A binder for this site on a DUF982 domain-containing protein from Alphaproteobacteria faces a mixed chemical problem. The surface is mostly helical, with alanine and glycine lying alongside bulky aromatic rings and acidic groups, so a partner must match both uneven shape and uneven polarity.

Target sequence: MAIDKEASRIWRGRIRDILNQQWNPIGACPADEYDAYVGAVAAMVRDNTTDEALMEHFEWAESVHMGFGRFDPERARTVIASIRALGTAP

Starting nanobody: EVKLVESGGGLVQPGGSLRLSCAASGFTLDNYFVGWYRQTPGKQRDLVADIYDDIPLKYGDSVKGRFTISRDNTKNTVYLQMNSLKPEDTAVYYCAAHSVASPYNPYWGQGTQVTVSS

Modelled complex:
Amino acid sequence: MAIDKEASRIWRGRIRDILNQQWNPIGACPADEYDAYVGAVAAMVRDNTTDEALMEHFEWAESVHMGFGRFDPERARTVIASIRALGTAP
Amino acid sequence: EVKLVESGGGLVQPGGSLRLSCAASGFTLDNYFVGWYRQTPGKQRDLVADIYDDIPLKYGDSVKGRFTISRDNTKNTVYLQMNSLKPEDTAVYYCAAHSVASPYNPYWGQGTQVTVSS
Repeated sequence: MAIDKEASRIWRGRIRDILNQQWNPIGACPADEYDAYVGAVAAMVRDNTTDEALMEHFEWAESVHMGFGRFDPERARTVIASIRALGTAP
Repeated sequence: EVKLVESGGGLVQPGGSLRLSCAASGFTLDNYFVGWYRQTPGKQRDLVADIYDDIPLKYGDSVKGRFTISRDNTKNTVYLQMNSLKPEDTAVYYCAAHSVASPYNPYWGQGTQVTVSS
């Protein structure tokens, strides 16, 4: 498939909005705070990664990488559902 | 063989600089969080800085403004530029790669010693 760079940019922007608006485990932070996670999530979705693997990613990001020592699985499920609702990655 | 190899450690005076390199072989760093950690005797490994693609995610509070993480995908290598070094930066520095989809099974390098001493 030829990559539509504009469609990809828009799609990644929607993932960014979801991570800032629905995930946002840190709270009040700059809009670019989660940009590396946008890249990671986009890559996983493009690779047809399962919801289980996405859950594991968010668990690690919150509990270990950010150091909170805890994880909110219901928030993560909501985030994953919103990402899937964007449809097939371009 | 899959491995991470750190280099660039050494002895430096306070206020000096070092650049650490972490080169991956046997796999590409695509889809990995790559980070530098450091450890002093009797302590746990602490995150110093990490990066995904070319976007830094986190710096440890004690290194912000002094250390810069970067990545050169053409060389499959991540760097840590360490400026304004202090004696408390003395540690073994380890590189680790955490897969985005399976992050609990990281690859680790062997470590490189950084010593900051008068």

All structures and binding outcomes here are computed, not measured. Numbering runs sequentially along each chain and follows no antibody scheme. Each variant carries substitutions in the working design, the best nanobody so far, whose binding loops are CDR1, CDR2 and CDR3.

## Variant 1

Do Lys58→Ser, Val100→Tyr and Pro103→Leu improve binding, or are they a liability? In CDR2, Lys58 hydrogen-bonds to the backbone of target His65. In CDR3, Val100 touches target Ala40 and Met44 and makes a backbone hydrogen bond to His57, while Pro103 meets target Glu56 and Trp60.

Prediction: They are a serious liability. No reliable complex emerges, and the loss cannot be assigned to any one substitution.

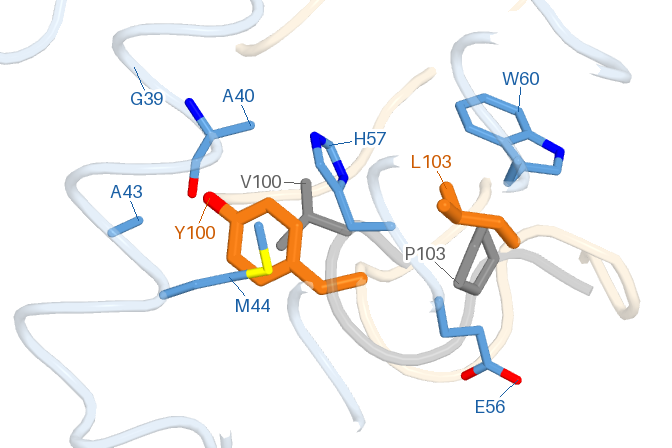
Val100→Tyr and Pro103→Leu are overlaid on the earlier pose, with old side chains gray, new ones orange, and target residues including Met44 and Trp60 blue. Dashes in these pictures mark polar contacts in a single prediction; the text counts only contacts that most of the models share.

## Variant 2

Is binding lower or higher after Tyr104→Pro? This CDR3 tyrosine lies against target Glu56 and Trp60.

Prediction: Much lower. The binder cannot be placed confidently. Proline probably sacrifices a broad packing surface and may also bend the loop.

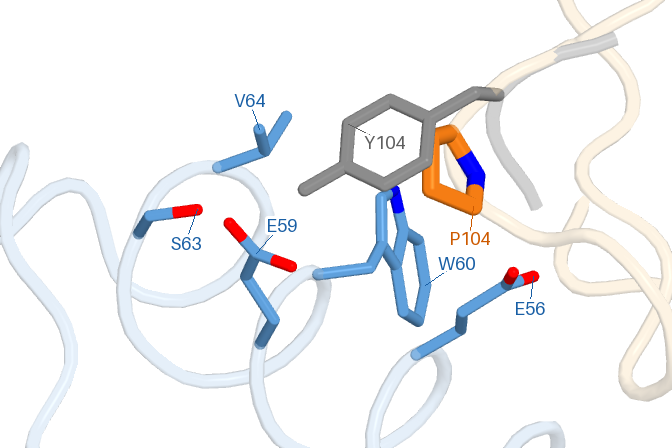
Tyr104→Pro is shown with target Glu56 and Trp60.

## Variant 3

Does Tyr52→Phe favour binding or disfavour it? This CDR2 ring covers target Ala36, Gly39 and Ala40.

Prediction: Neither, it seems. Phenylalanine covers the same patch, and binder Tyr104 gains contact with target Val64. The hydroxyl looks dispensable, but the working design keeps tyrosine.

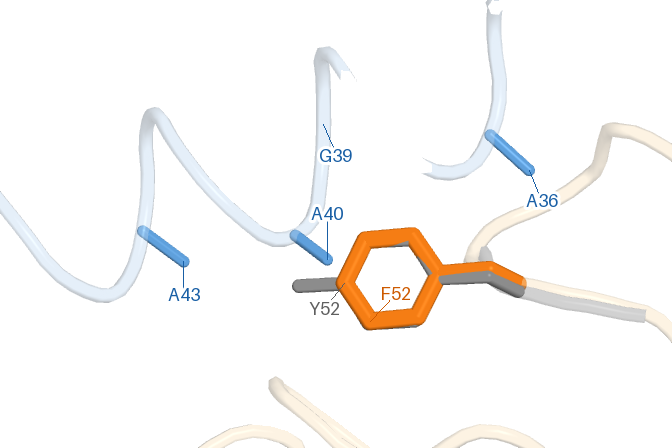
Tyr52→Phe is shown with target Ala36, Gly39 and Ala40.

## Variant 4

Consider Tyr52→Arg, facing that same alanine and glycine patch. Does it raise, lower or preserve binding?

Prediction: It lowers binding sharply. No dependable pose results, plausibly because these small target residues cannot compensate for burying a charge.

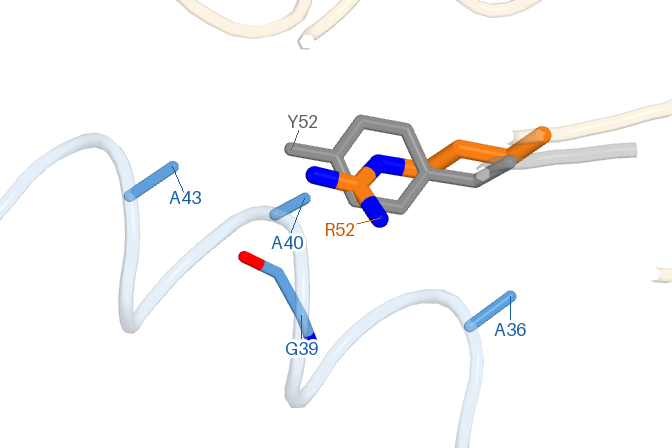
Tyr52→Arg appears beside target Ala36, Gly39 and Ala40.

## Variant 5

Should Lys58→Tyr be considered a gain-of-binding variant? The lysine hydrogen-bonds to the target backbone at His65.

Prediction: No, it loses heavily. The pose is uncertain, but a rigid ring may be unable to reproduce the bond made by flexible lysine.

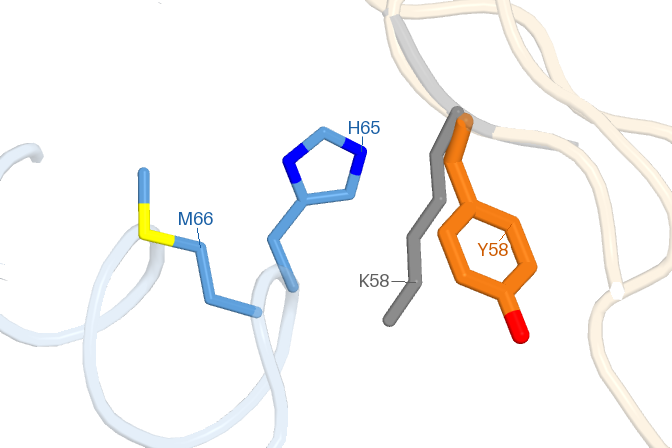
Lys58→Tyr is shown with target His65 and Met66.

## Variant 6

In which direction does His98→Leu push binding? This CDR3 histidine rests on target Trp60.

Prediction: Nowhere; it stays about level, and His98 remains. Leucine also meets Trp60, suggesting that nonpolar contact suffices. Elsewhere, contacts gained with target His65 and Val64 may offset those lost with Asp35, Ala36 and Tyr37.

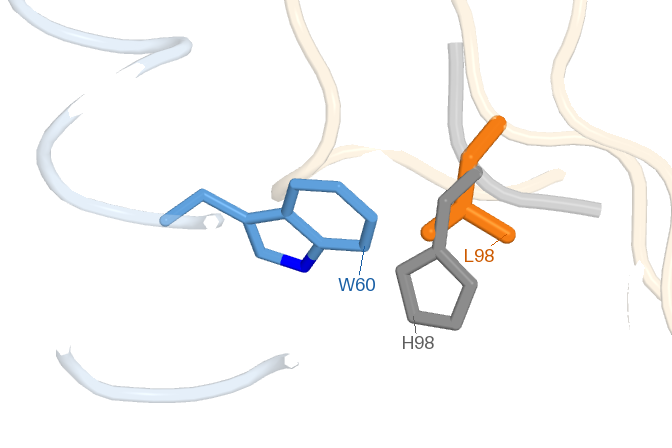
His98→Leu appears beside target Trp60.

## Variant 7

Do Tyr52→Leu, Val100→Gln and Ala101→Met improve binding, or are they a liability? Tyr52 covers the target's alanine and glycine patch, and Val100 meets target Ala40, Met44 and His57. Ala101 in CDR3 only grazes target Met44, Ala53 and Glu56.

Prediction: They are a major liability. No convincing complex forms. Longer side chains may crowd CDR3, although their separate effects are unknown.

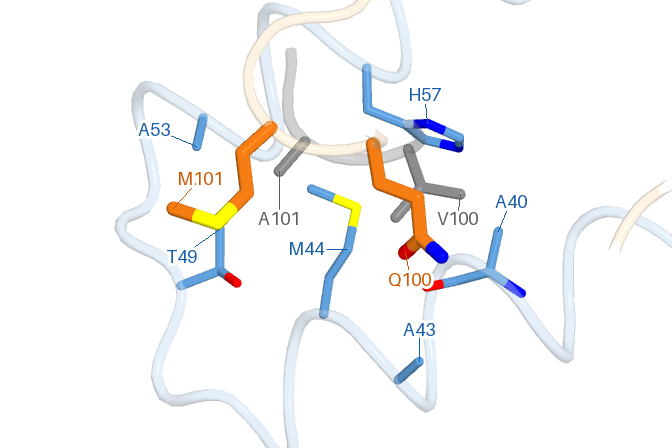
Val100→Gln and Ala101→Met are shown with target Met44, Ala53 and His57.

## Variant 8

Is binding lower or higher after Tyr104→Thr, which replaces the ring lying on target Glu56 and Trp60?

Prediction: Far lower. The pose is unresolved. Threonine retains a hydroxyl yet fares poorly like proline, suggesting that the large ring is what matters.

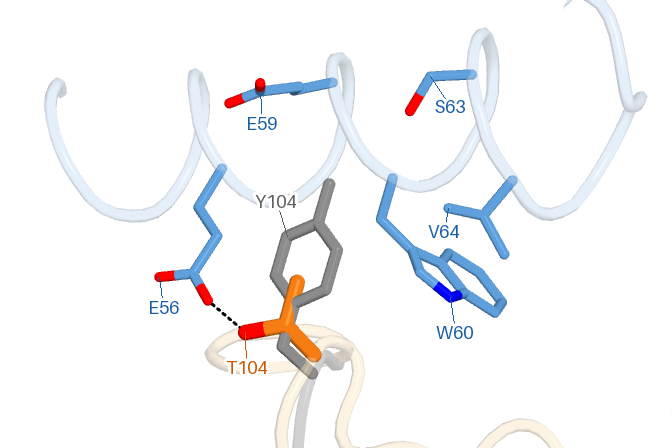
Tyr104→Thr appears beside target Glu56 and Trp60.

## Variant 9

Does Asn31→Val favour binding or disfavour it? This CDR1 asparagine hydrogen-bonds to target Asp47.

Prediction: It disfavours binding. No trustworthy pose emerges. Valine's side chain cannot hydrogen-bond, which may explain the cost in this working design.

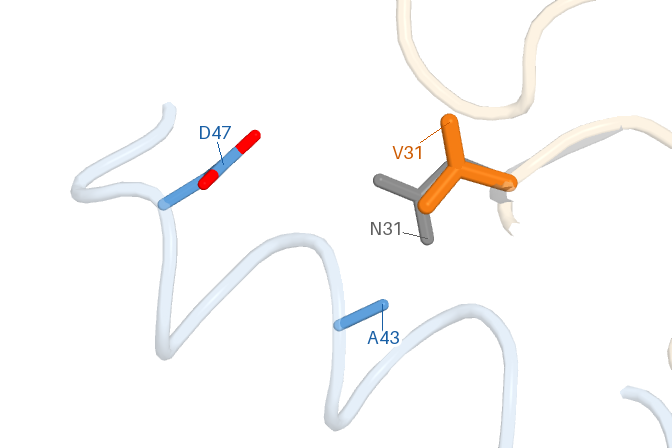
Asn31→Val is shown with target Ala43 and Asp47.

## Variant 10

Consider Tyr52→Arg, Ile55→Asp and Tyr104→Arg. The tyrosines meet the target's alanine patch and Trp60 region respectively, while Ile55 in CDR2 touches target Asp35 and Ala36. Do these substitutions raise, lower or preserve binding?

Prediction: They lower it greatly. The binder finds no clear placement. Arg52 is already damaging alone, and losing the ring at 104 or placing an acid near target Asp35 could add to that.

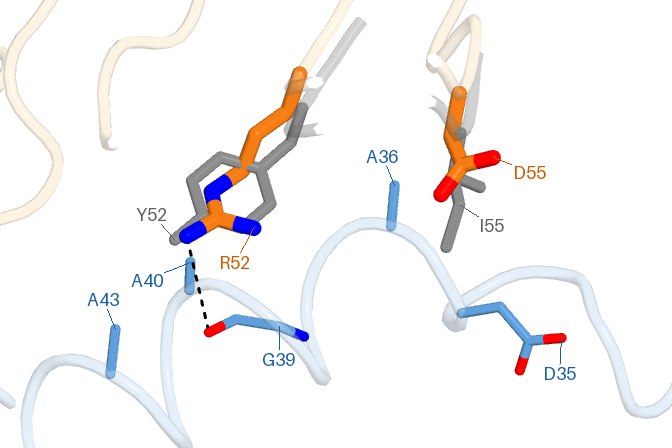
Tyr52→Arg and Ile55→Asp appear beside target Asp35, Ala36 and Ala40.

## Variant 11

Should Val100→Pro be considered a gain-of-binding variant? Valine sits against target Ala40 and Met44, its backbone hydrogen-bonded to target His57.

Prediction: Yes, the gain is large, and this becomes the working design. Proline keeps those contacts and may hold CDR3 in a suitable shape. Binder Tyr104 now touches and hydrogen-bonds to target Glu59, and binder Asn31 trades its bond to target Asp47 for contact with Ala43. Binder Ile55 and Leu57 lose touch with target Asp35 and Tyr37, respectively.

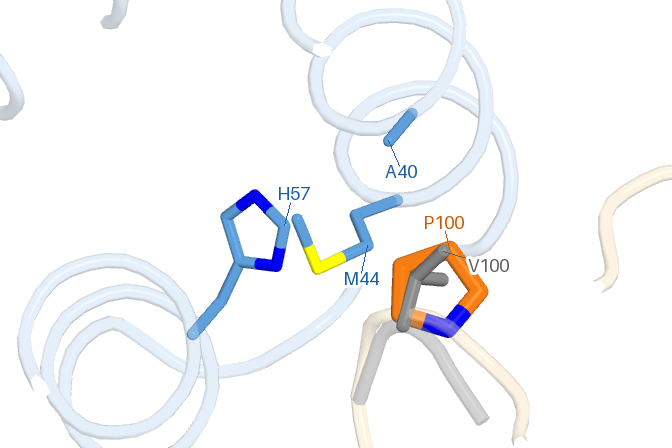
Val100→Pro is shown with target Ala40, Met44 and His57.

## Variant 12

In which direction do Phe33→Ile, Tyr104→Phe and Pro106→Tyr push binding? Phe33 in CDR1 touches target Ala40, His57 and Trp60. Tyr104 meets target Glu56, Trp60 and Val64 and hydrogen-bonds to Glu59. Pro106 in CDR3 has no lasting target contact.

Prediction: Upward, and all three are carried forward. Ile33 touches only target Trp60, Phe104 keeps the packing without the hydrogen bond, and Tyr106 hydrogen-bonds to Trp60. Binder Lys58 gains packing against target His65, while binder Asn31 leaves target Ala43, and binder Tyr52 and Ile55 leave target Ala36. The new bond may help, but no substitution is isolated here.

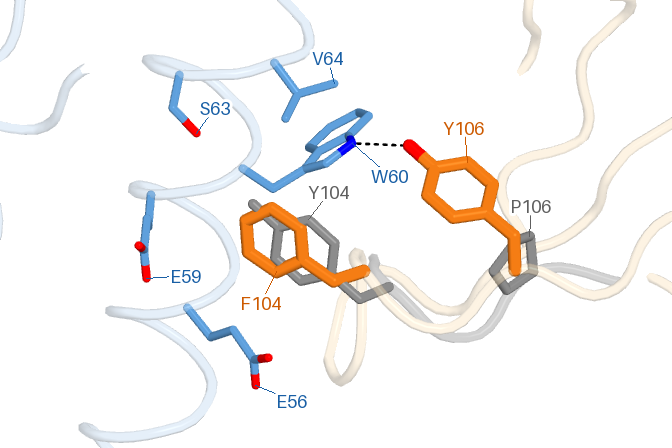
Tyr104→Phe and Pro106→Tyr appear beside target Glu59, Trp60 and Val64.

## Variant 13

Does Tyr52→Phe improve binding in this new setting, or is it a liability? Tyrosine now covers target Gly39 and Ala40.

Prediction: Neither; it is neutral and is not kept. Phenylalanine retains those contacts and reaches target Ala43, again suggesting little role for the hydroxyl.

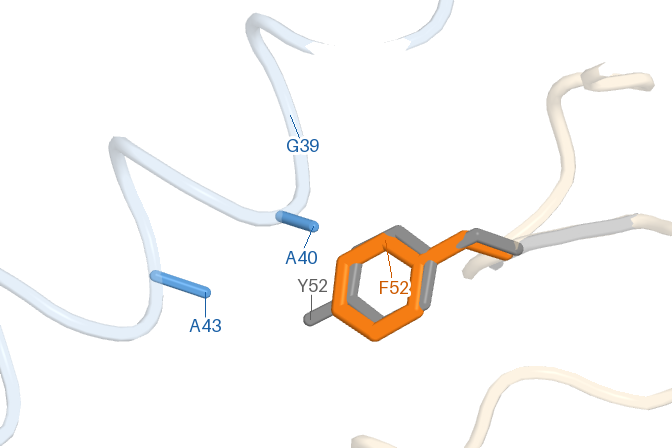
Tyr52→Phe is shown with target Gly39, Ala40 and Ala43.

## Variant 14

Is binding lower or higher after Pro100→Asn, Ala101→Ile and Pro103→Tyr? Pro100 engages target Ala40, Met44 and His57; Ala101 brushes target Met44, Thr49, Ala53 and Glu56; Pro103 meets target Glu56 and Trp60.

Prediction: Much lower. No reliable pose remains. Removing both prolines while adding bulk may distort CDR3, though no single substitution can be blamed.

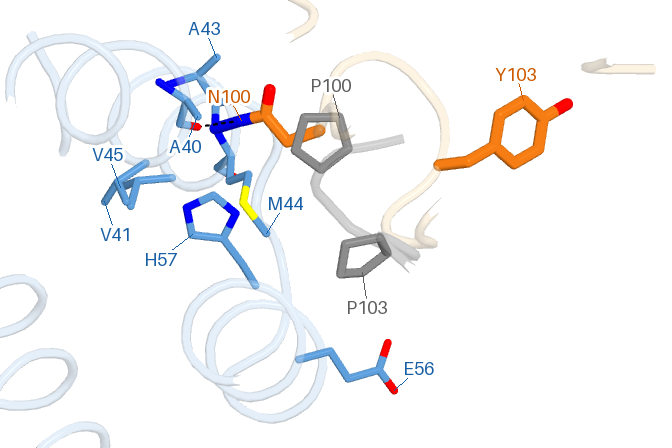
Pro100→Asn and Pro103→Tyr appear beside target Ala40, Met44 and Glu56.

## Variant 15

Does Tyr52→Leu, replacing the ring over target Gly39 and Ala40, favour binding or disfavour it?

Prediction: Neither, apparently, so tyrosine stays. Leucine touches only Ala40, implying that this patch accepts nonpolar cover without needing a ring.

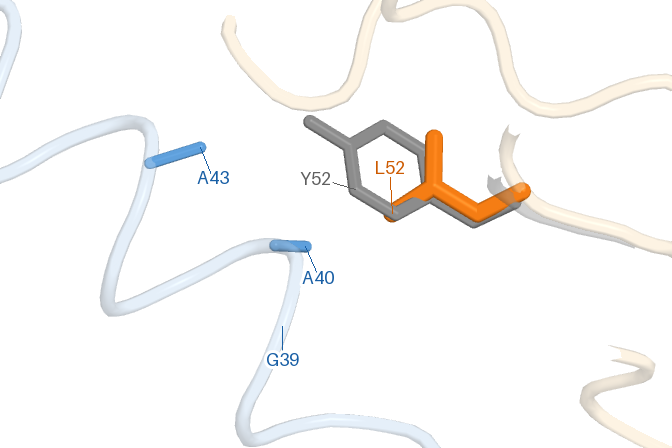
Tyr52→Leu is shown with target Gly39, Ala40 and Ala43.

## Variant 16

Consider Pro100→Trp, where proline meets target Ala40 and Met44 and its backbone bonds to His57. Does it raise, lower or preserve binding?

Prediction: It lowers binding severely. Tryptophan touches target Ala40, Met44, His57 and Trp60, but the backbone bond disappears and binder Tyr52 loses target Gly39 and Ala40. The bulky ring probably wedges the surfaces apart.

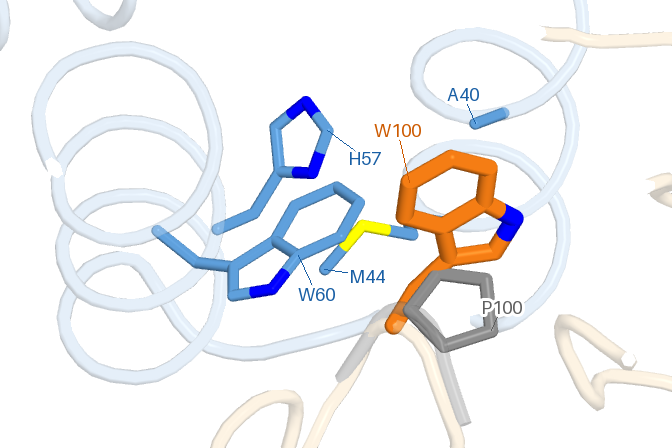
Pro100→Trp appears beside target Ala40, Met44, His57 and Trp60.

## Variant 17

Should Tyr106→Gly be considered a gain-of-binding variant? The tyrosine hydrogen-bonds to target Trp60.

Prediction: No, the loss is large. Glycine makes no persistent target contact. This supports a role for the tyrosine's bond, although added loop flexibility could also hurt.

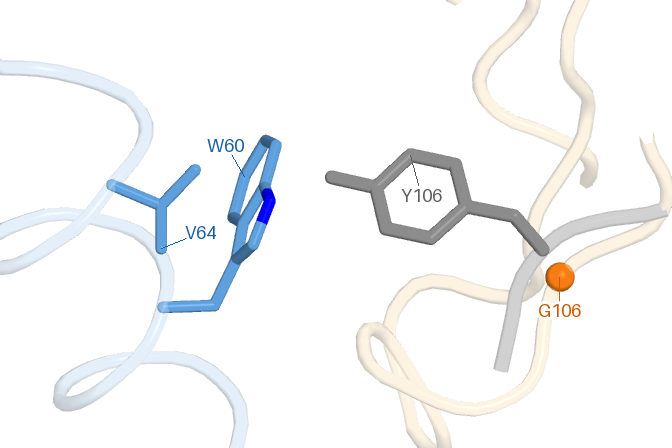
Tyr106→Gly is shown with target Trp60 and Val64.

## Variant 18

In which direction does Pro103→His push binding? The proline rests against target Glu56 and Trp60.

Prediction: Steeply downward. The complex is poorly defined, perhaps because histidine supplies neither proline's compact shape nor its backbone restraint.

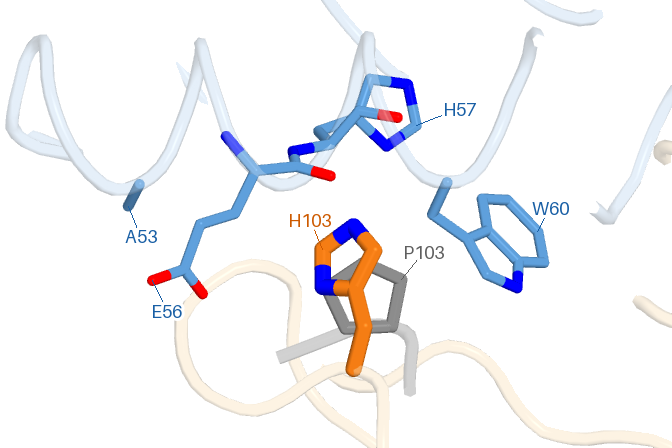
Pro103→His appears beside target Glu56, His57 and Trp60.

## What this target wants

The best design is variant 12, carrying Phe33→Ile, Val100→Pro, Tyr104→Phe and Pro106→Tyr. Its interface is confidently modelled, and its predicted binding is far better than the starting nanobody's.

Final sequence: EVKLVESGGGLVQPGGSLRLSCAASGFTLDNYIVGWYRQTPGKQRDLVADIYDDIPLKYGDSVKGRFTISRDNTKNTVYLQMNSLKPEDTAVYYCAAHSPASPFNYYWGQGTQVTVSS

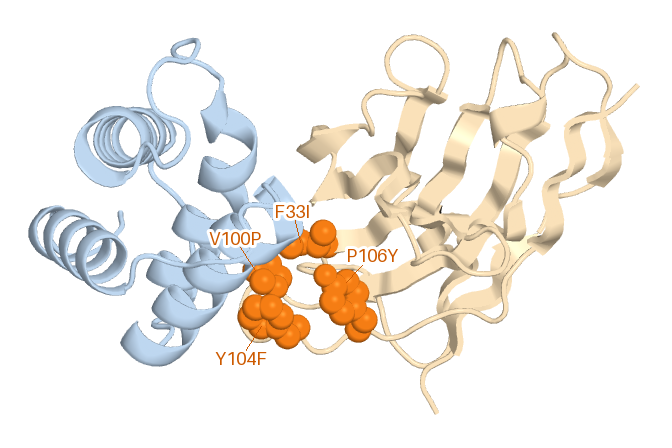
The final complex shows the target in pale blue and the binder in pale orange, with side chains changed from the start as orange spheres.

The predictions favour surrounding target Trp60 with binder Ile33, His98, Pro103, Phe104 and Tyr106. They point to compact proline at 103, an aromatic ring at 104 and a hydrogen-bonding tyrosine at 106, with leucine tolerated at 98 in the starting design. Against target Ala40 and Met44, they favour proline at binder position 100, with its backbone bond to target His57 intact.

In CDR2, binder Asp50, Leu57 and Lys58 engage target His65, although only the lysine is tested, while position 52 accepts tyrosine, phenylalanine or leucine. The predictions argue against arginine at 52, tyrosine at 58, bulky rings at 100 or 103, and removing the aromatic side chains at 104 or 106.